# Fitting a minibinder to the helices of MobC

Exposed helices pose a chemical problem: a binder has to cover their greasy side chains without stranding the charged groups nearby. Here the helices belong to MobC, a plasmid mobilization relaxosome protein from Bacteroidota, and the binder is a helical protein of 74 residues. All structures and outcomes below are model predictions, and none has been checked by experiment.

Target sequence: MTRPVKDETEKQNTVLPPIRCTVYEKAQISQKAEQSGMTLSEYVRQMALKGKIVIKQSLVEFTYFDQLRKIGVNINQQTRQLNATGIVPEQLPRLWEKLEELMDKMLESK

Starting binder: MSRRERRARRRQRESPPGSLEYEGAVLAGRQARFMRTGDRDDLRALRAAFGSTRARYGDDDRARILAIVFELLQ

This is the structural model for those sequences.
């Protein structure tokens, strides 16, 4: 029994479940598909594969995760310097304290 | 487990206990778990682990541990 791998993964031989929408939404999506020269089904497929999902998160969690990301970028820059020279950059130990402060602020929020 | 969690656990298994690599892998695993779950209990455990590690290491070692943590979280 051969595994249905690359050849099967390239075939359009399955169907997504029906998608419920309002009349207004259907009109809008249909208009966009027509303007793009696509069938409705192809347009929806392309948008789902290529689009971005905006995940709703609390503003507090998003702000704190964004700050964590920025601290991580700074650490990467300092780490490259450390690896290249063998000298611990002055700012790198201080980032430990900034991480603890960020986590303390997150724990204080409700 | 997320991909970052698996990477951190692999590094932890590969590192001698007590090494900076081991300590960084432990913290990275807790960080990656919190990033996946968003759970306040995981955040408390992560915060406690950072505090405990800070108490055991000086500035140069802490800097190297942090570098390892953020390498593993990439």
């Amino acid at each position: 029994m051969t595994r249905p791998v690359k050849d099967e993964t390239e075939k359009q031989n399955t169907v997504l479940p029906p998608i419920r929408c309002t009349v207004y939404e259907k009109a809008q999506i249909s208009q966009k598909a027509e303007q793009s020269g696509m069938t409705l089904s192809e347009y929806v497929r392309q948008m789902a594969l290529k689009g971005k999902i905006v995940i709703k998160q609390s503003l507090v969690e998003f702000t704190y995760f964004d700050q964590l990301r920025k601290i991580g970028v700074n650490i990467n820059q300092q780490t490259r310097q450390l690896n290249a020279t063998g000298i611990v950059p002055e700012q790198l130990p201080r980032l430990w304290e900034k991480l603890e402060e960020l986590m303390d602020k997150m724990l204080e929020s409700k | 487990m997320s991909r970052r969690e698996r990477r951190a656990r692999r590094r932890q298994r590969e590192s001698p206990p007590g090494s900076l690599e081991y300590e960084g892998a432990v913290l990275a695993g807790r960080q990656a778990r919190f990033m996946r779950t968003g759970d306040r209990d995981d955040l408390r455990a992560l915060r406690a682990a950072f505090g405990s590690t800070r108490a055991r290491y000086g500035d140069d070692d802490r800097a190297r541990i942090l570098a390892i943590v953020f390498e593993l979280l990439q």

Each candidate makes swaps in the binder and is compared with the parent sequence, the best design up to that point.

## 1. R44->M/R64->K

The modelled interaction is about as strong as before. In helix 3, methionine rests on target L107 as arginine did, while in helix 4, lysine only grazes target L82, which R64 lay against. Neither arginine appears essential, and the parent sequence stays.

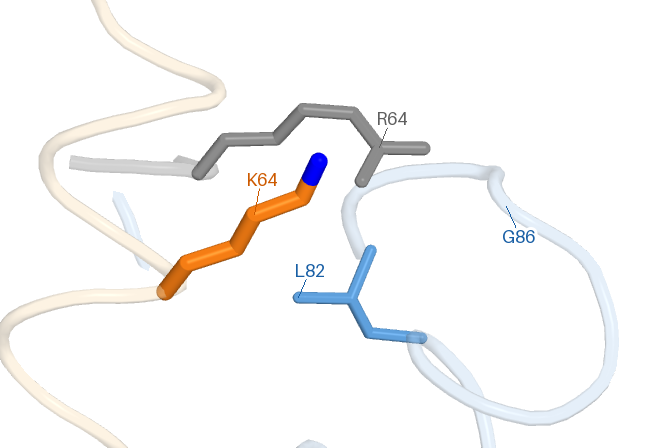
R64->K beside target L82 and G86, with the old side chain gray, the new one orange and target residues blue. The close-ups each come from a single predicted structure, whose polar contacts are dashed; only those that persist from model to model count as bonds in the text.

## 2. R62->A/A63->D

These helix 4 swaps are predicted to impair binding. A62 still meets target W96, but binder L27 and I65 lose it, and D59 leaves target P93. D63 puts a carboxylate against nonpolar target L92 and P93, where shedding its water is probably costly. The candidate is dropped.

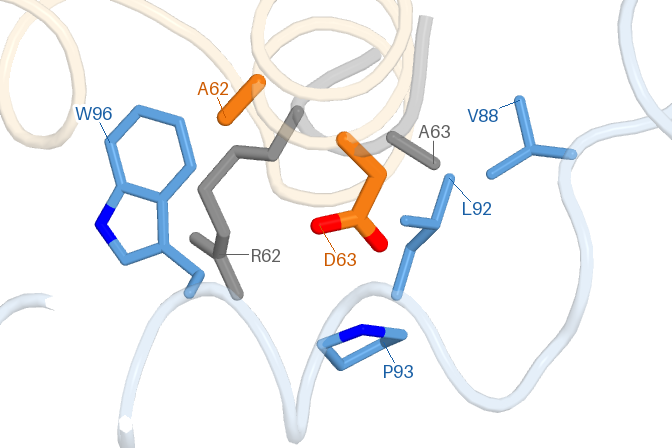
A63->D/R62->A with target V88, L92, P93 and W96.

## 3. L66->K/F70->W

The modelled interaction gets weaker, so neither swap is kept. Lysine lies along target W96 and L99 but gives up leucine's contacts with target I75 and L95. W70 hydrogen-bonds to target N76 in place of phenylalanine's packing on target G72, I75 and L99. A charge in this greasy patch is a plausible cause, though both positions lose packing.

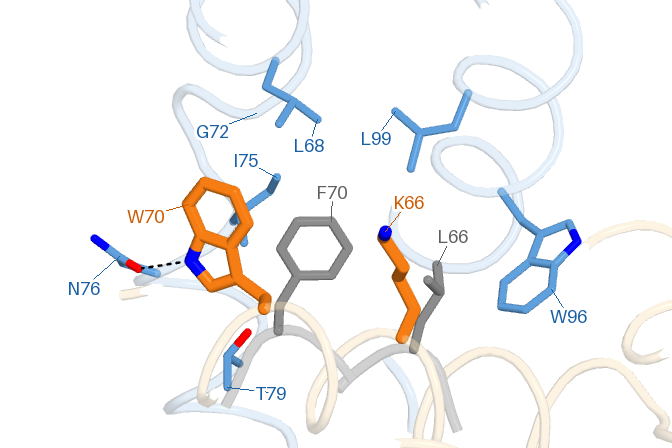
F70->W/L66->K among target L68, G72, I75, N76, T79, W96 and L99.

## 4. T53->A/R64->L

Predicted binding is essentially unchanged. Alanine in helix 3 still touches target W96, and leucine takes over arginine's contact with target L82. Binder F34 and M35 reach target V60 and E61, with no evident benefit. The parent sequence stands.

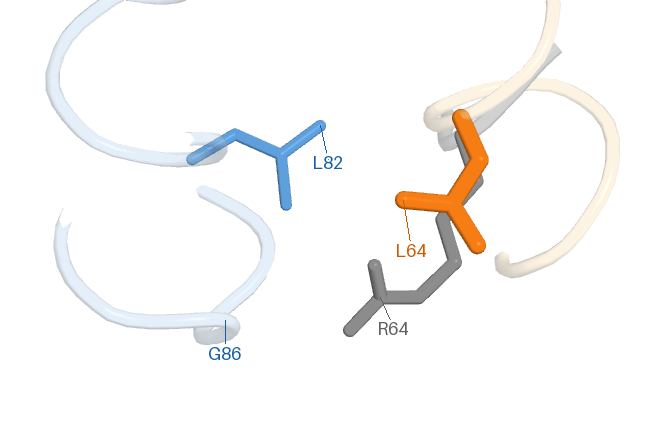
R64->L near target L82 and G86.

## 5. F34->L/R54->L

This pair weakens the modelled interaction and is discarded. In helix 2, leucine fails to hold target M106 as F34 did. L54 keeps target W96 but cannot form arginine's salt bridge with target E100. Binder L27 and T53 also lose target W96, although R62 gains a backbone hydrogen bond there. Either swap could be responsible.

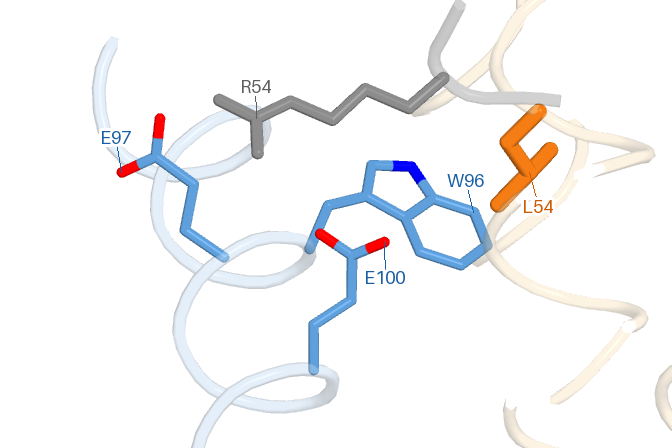
R54->L with target W96, E97 and E100.

## 6. R40->L/L46->A

The modelled interaction gets stronger, and this candidate becomes the parent sequence. R40 in helix 3 was hydrogen-bonded to the backbone of target L107. Leucine instead nestles against target I53, I55 and L107, and forms a backbone-to-backbone hydrogen bond with that I53. Binder L43 also reaches target Y64.

Meanwhile, A46 scarcely reaches target M103, and binder F34 loses target M106. The new nonpolar contacts may outweigh those losses, but the swaps are not tested separately.

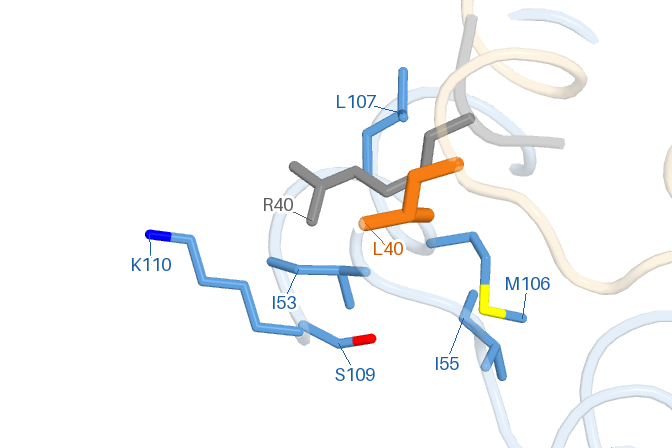
R40->L with target I53, I55, M106, L107, S109 and K110.

## 7. A67->V/F70->W

Predicted binding improves, and both swaps are carried forward. Valine offers more nonpolar surface to target T79, which alanine already touched. Tryptophan keeps target L68, G72 and I75, trades target I71 and L99 for R69, and hydrogen-bonds to target N76, presumably through its ring NH.

F70->W also appears in candidate 3, so the setting seems to matter: here L66 is intact and the indole stays packed. The credit cannot be divided between V67 and W70.

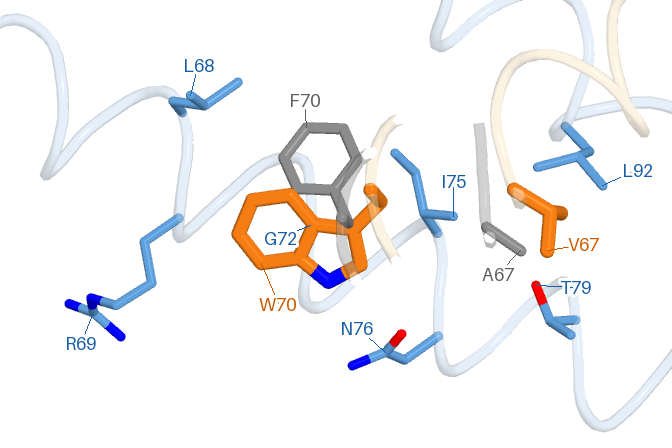
F70->W/A67->V with target L68, R69, G72, I75, N76, T79 and L92.

## 8. L40->Y/L43->I

The pair is predicted to impair binding and is set aside. Tyrosine keeps target L107 but exchanges target I55 for K110. Isoleucine retains target M106 and L107 while losing Y64 and M103, perhaps because branching near the backbone changes its reach. Binder W70 also loses its hydrogen bond to target N76.

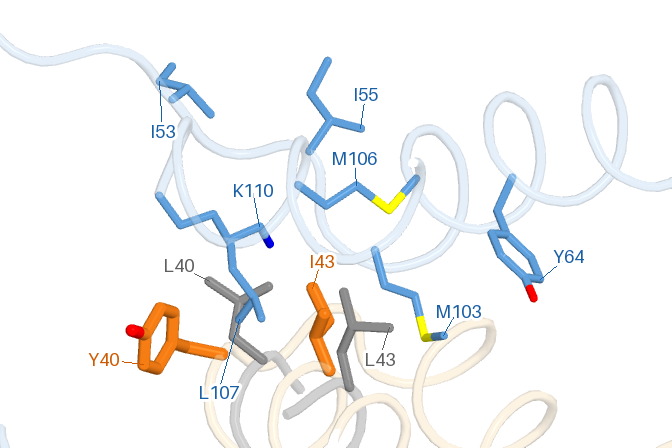
L40->Y/L43->I with target I53, I55, Y64, M103, M106, L107 and K110.

## 9. F50->Y/A63->R

The modelled interaction gets much weaker. Y50 in helix 3 still contacts target W96, L99 and M103, but the backbone hydrogen bond with W96 disappears. R63 spreads across target V88, L92 and P93, while binder D60 loses that V88. Both swaps bring polar groups into nonpolar surroundings, which may explain the drop. Neither is retained.

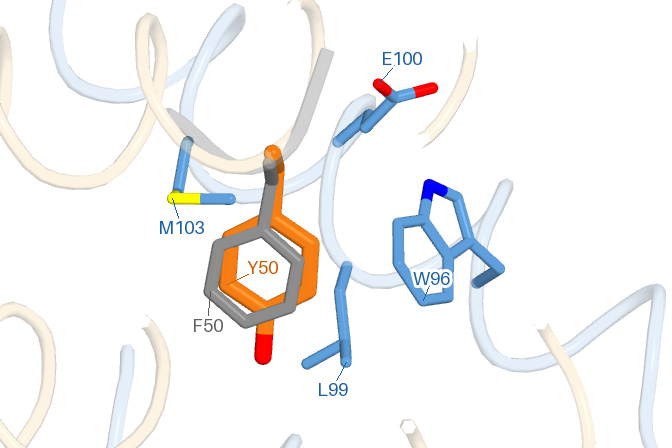
F50->Y beside target W96, L99, E100 and M103.

## 10. L43->Y/R47->W

Predicted binding falls sharply, and the candidate is dropped. The model cannot place it reliably, so its contacts are unknown. In the parent sequence, L43 sits against target Y64, M103, M106 and L107, and R47 forms salt bridges with target E100 and D104. Tryptophan cannot supply that charge, and the bulky rings may also crowd helix 3.

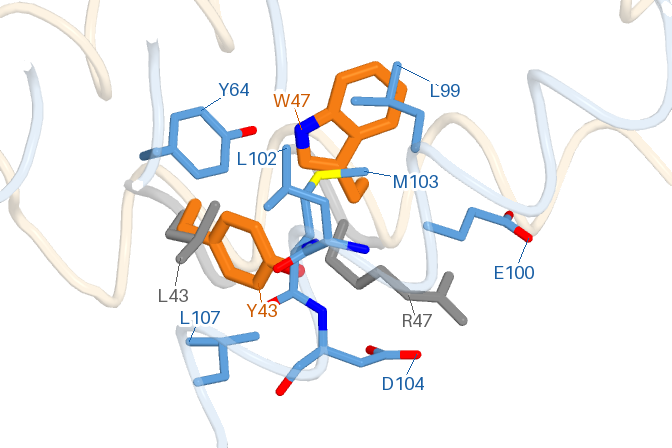
L43->Y/R47->W laid onto the parent's pose, with target Y64, L99, E100, L102, M103, D104 and L107.

## 11. Q31->A/R44->M

These swaps weaken the modelled interaction and are not kept. Alanine in helix 2 gives up glutamine's hydrogen bond to target Y64 and finds no lasting replacement. Nearby, binder F34 loses target Y64 and M35 loses a backbone hydrogen bond with target Q57. M44 keeps target L107 and was tolerated in candidate 1, so position 31 is the likelier cause.

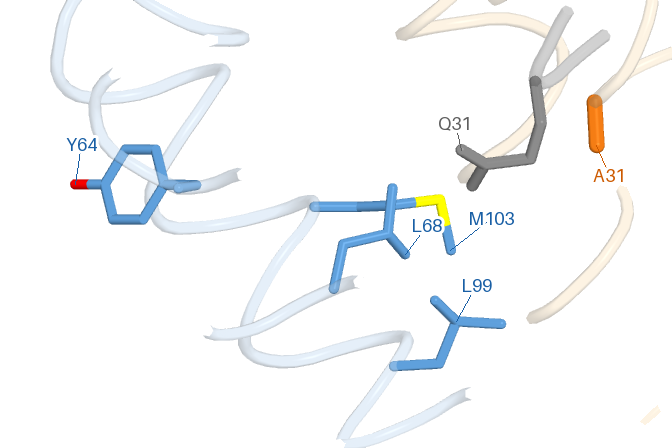
Q31->A with target Y64, L68, L99 and M103.

## 12. Q31->M/A46->L

The modelled interaction strengthens, making this the new parent sequence. Methionine also forfeits the hydrogen bond to target Y64, but unlike alanine it reaches target L68. L46, the starting residue, restores packing on target M103, and binder F34 shifts from target Y64 to F65. Better nonpolar coverage is a reasonable explanation, with either swap possibly contributing.

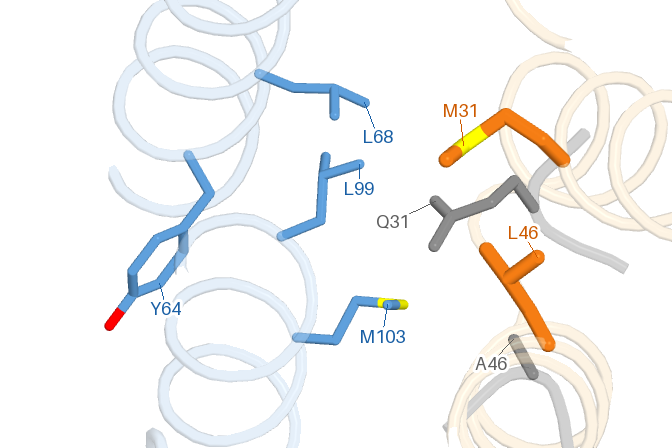
Q31->M/A46->L with target Y64, L68, L99 and M103.

## 13. T53->V/V69->M

There is no clear change in predicted binding, so the parent sequence remains. Valine meets target W96 as threonine did, and M69 in helix 4 only brushes target L99, from a position that had no steady contact. Binder R64 and V67 gain packing, while F50 and G51 lose backbone hydrogen bonds. With candidate 4, this suggests position 53 does not need its hydroxyl.

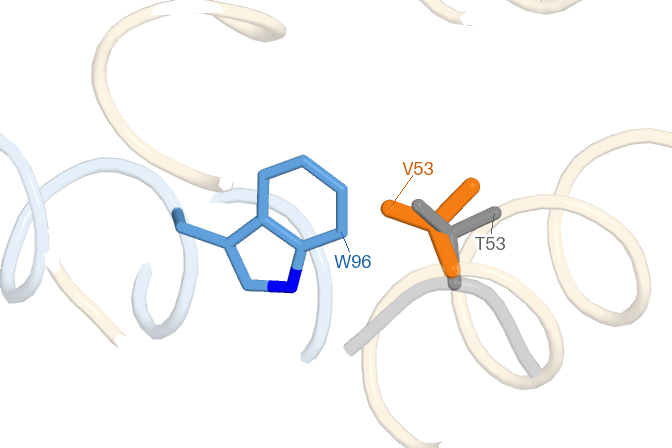
T53->V against target W96.

## 14. A63->V/W70->H

This pair is predicted to impair binding severely and is discarded. W70 spans target L68, G72, I75 and L99, whereas the smaller, more polar histidine keeps only I75. Valine touches target P93 as well as L92, yet may be too bulky there. Binder F34 and M35 also lose target F65 and L68, respectively.

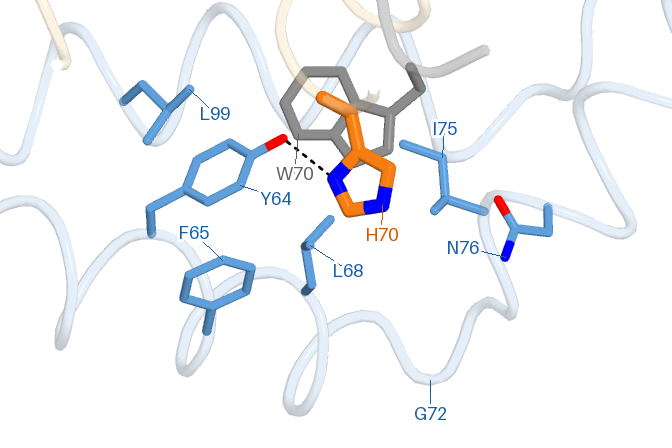
W70->H with target Y64, F65, L68, G72, I75, N76 and L99.

## 15. R47->Y/L66->Y

The modelled interaction becomes far weaker, with no trustworthy arrangement of the complex. Tyrosine cannot reproduce R47's salt bridges with target E100 and D104, and may fit poorly where L66 met target I75, L95 and W96. Both explanations rest on the parent sequence, which stays in place.

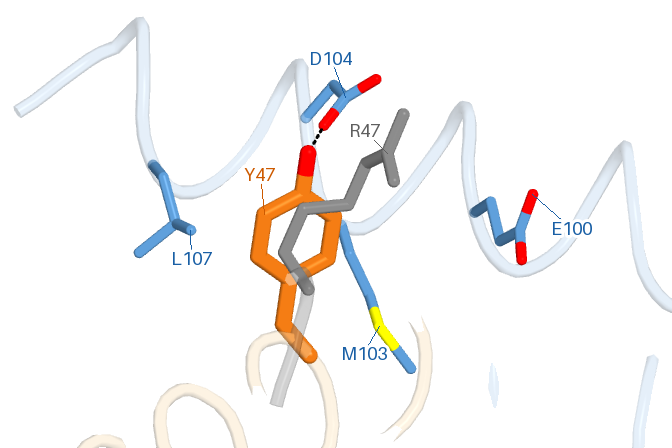
R47->Y with target E100, M103, D104 and L107.

## 16. D60->F/A63->V

Predicted binding suffers a large loss, and the swaps are dropped. F60 in helix 4 adds target L82 to aspartate's contact with target V88, and V63 keeps target L92. However, the binder shifts: G38 and L40 form backbone hydrogen bonds with target I55 and I53, and F34 leaves target F65. The added contacts do not explain the loss, though crowding might. Every replacement of A63 has come in a weaker candidate, always alongside another swap.

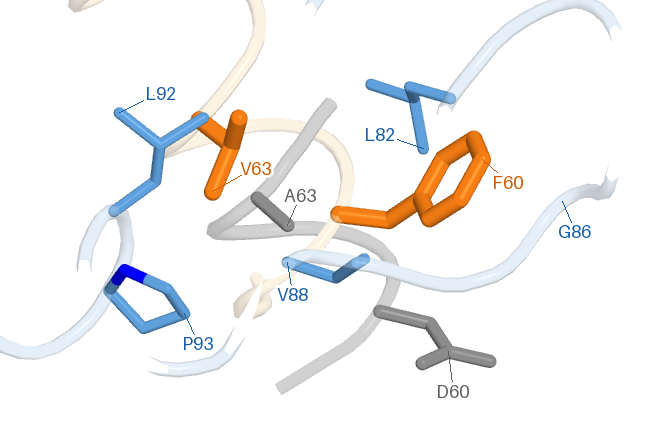
A63->V/D60->F with target L82, G86, V88, L92 and P93.

## 17. D39->N/Q74->R

The modelled interaction holds roughly steady, and the parent sequence is kept. Both positions lie outside the helices. Neither residue at 39 holds a target contact, and R74 loses only glutamine's glancing touch on target N76.

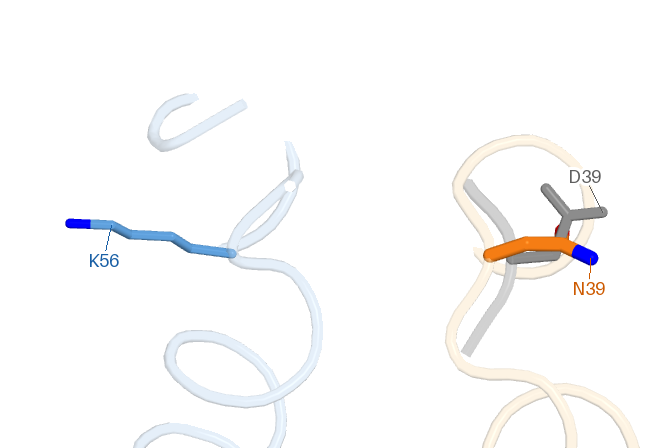
D39->N near target K56.

## The resulting design

Candidate 12 is the best overall, with a confidently modelled interface and much stronger predicted binding than the start. It carries Q31->M/R40->L/A67->V/F70->W, with position 46 back at leucine. Some contacts that accompanied these swaps are absent from the final model, including L40's packing and W70's hydrogen bond.

Final binder: MSRRERRARRRQRESPPGSLEYEGAVLAGRMARFMRTGDLDDLRALRAAFGSTRARYGDDDRARILVIVWELLQ

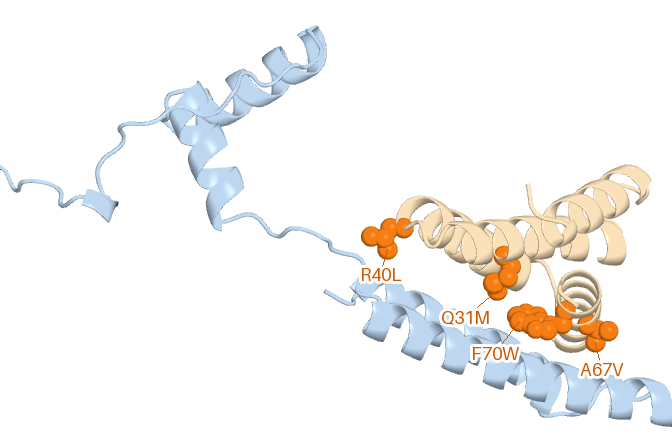
The final complex, with the target pale blue, the binder pale orange and side chains that differ from the start as orange spheres.

## What this target wants

The predictions favor well-fitted nonpolar side chains along MobC's helices. Binder F50 and L66 cover target W96 and its neighbors, supported by L27, R62 and I65. Binder L43 and L46 cover target M103, while M31 and F34 reach target L68, F65 and M106. Position 70 suits a large aromatic over target G72 and I75, with valine at 67 against target T79. Leucine at 40 is favored, though its role is less certain.

Along the acidic edge, the models favor keeping arginines at 47 and 54 to pair with target E100 and D104. Binder positions 39, 44, 53, 64, 69 and 74 appear tolerant of the swaps tried.

Since every swap comes in a pair, the cautions are inferences. The predictions argue against enlarging A63, adding charge or a hydroxyl at 66, adding a hydroxyl at 50, shrinking 31 or 70, and putting aromatic rings at 43 or 47.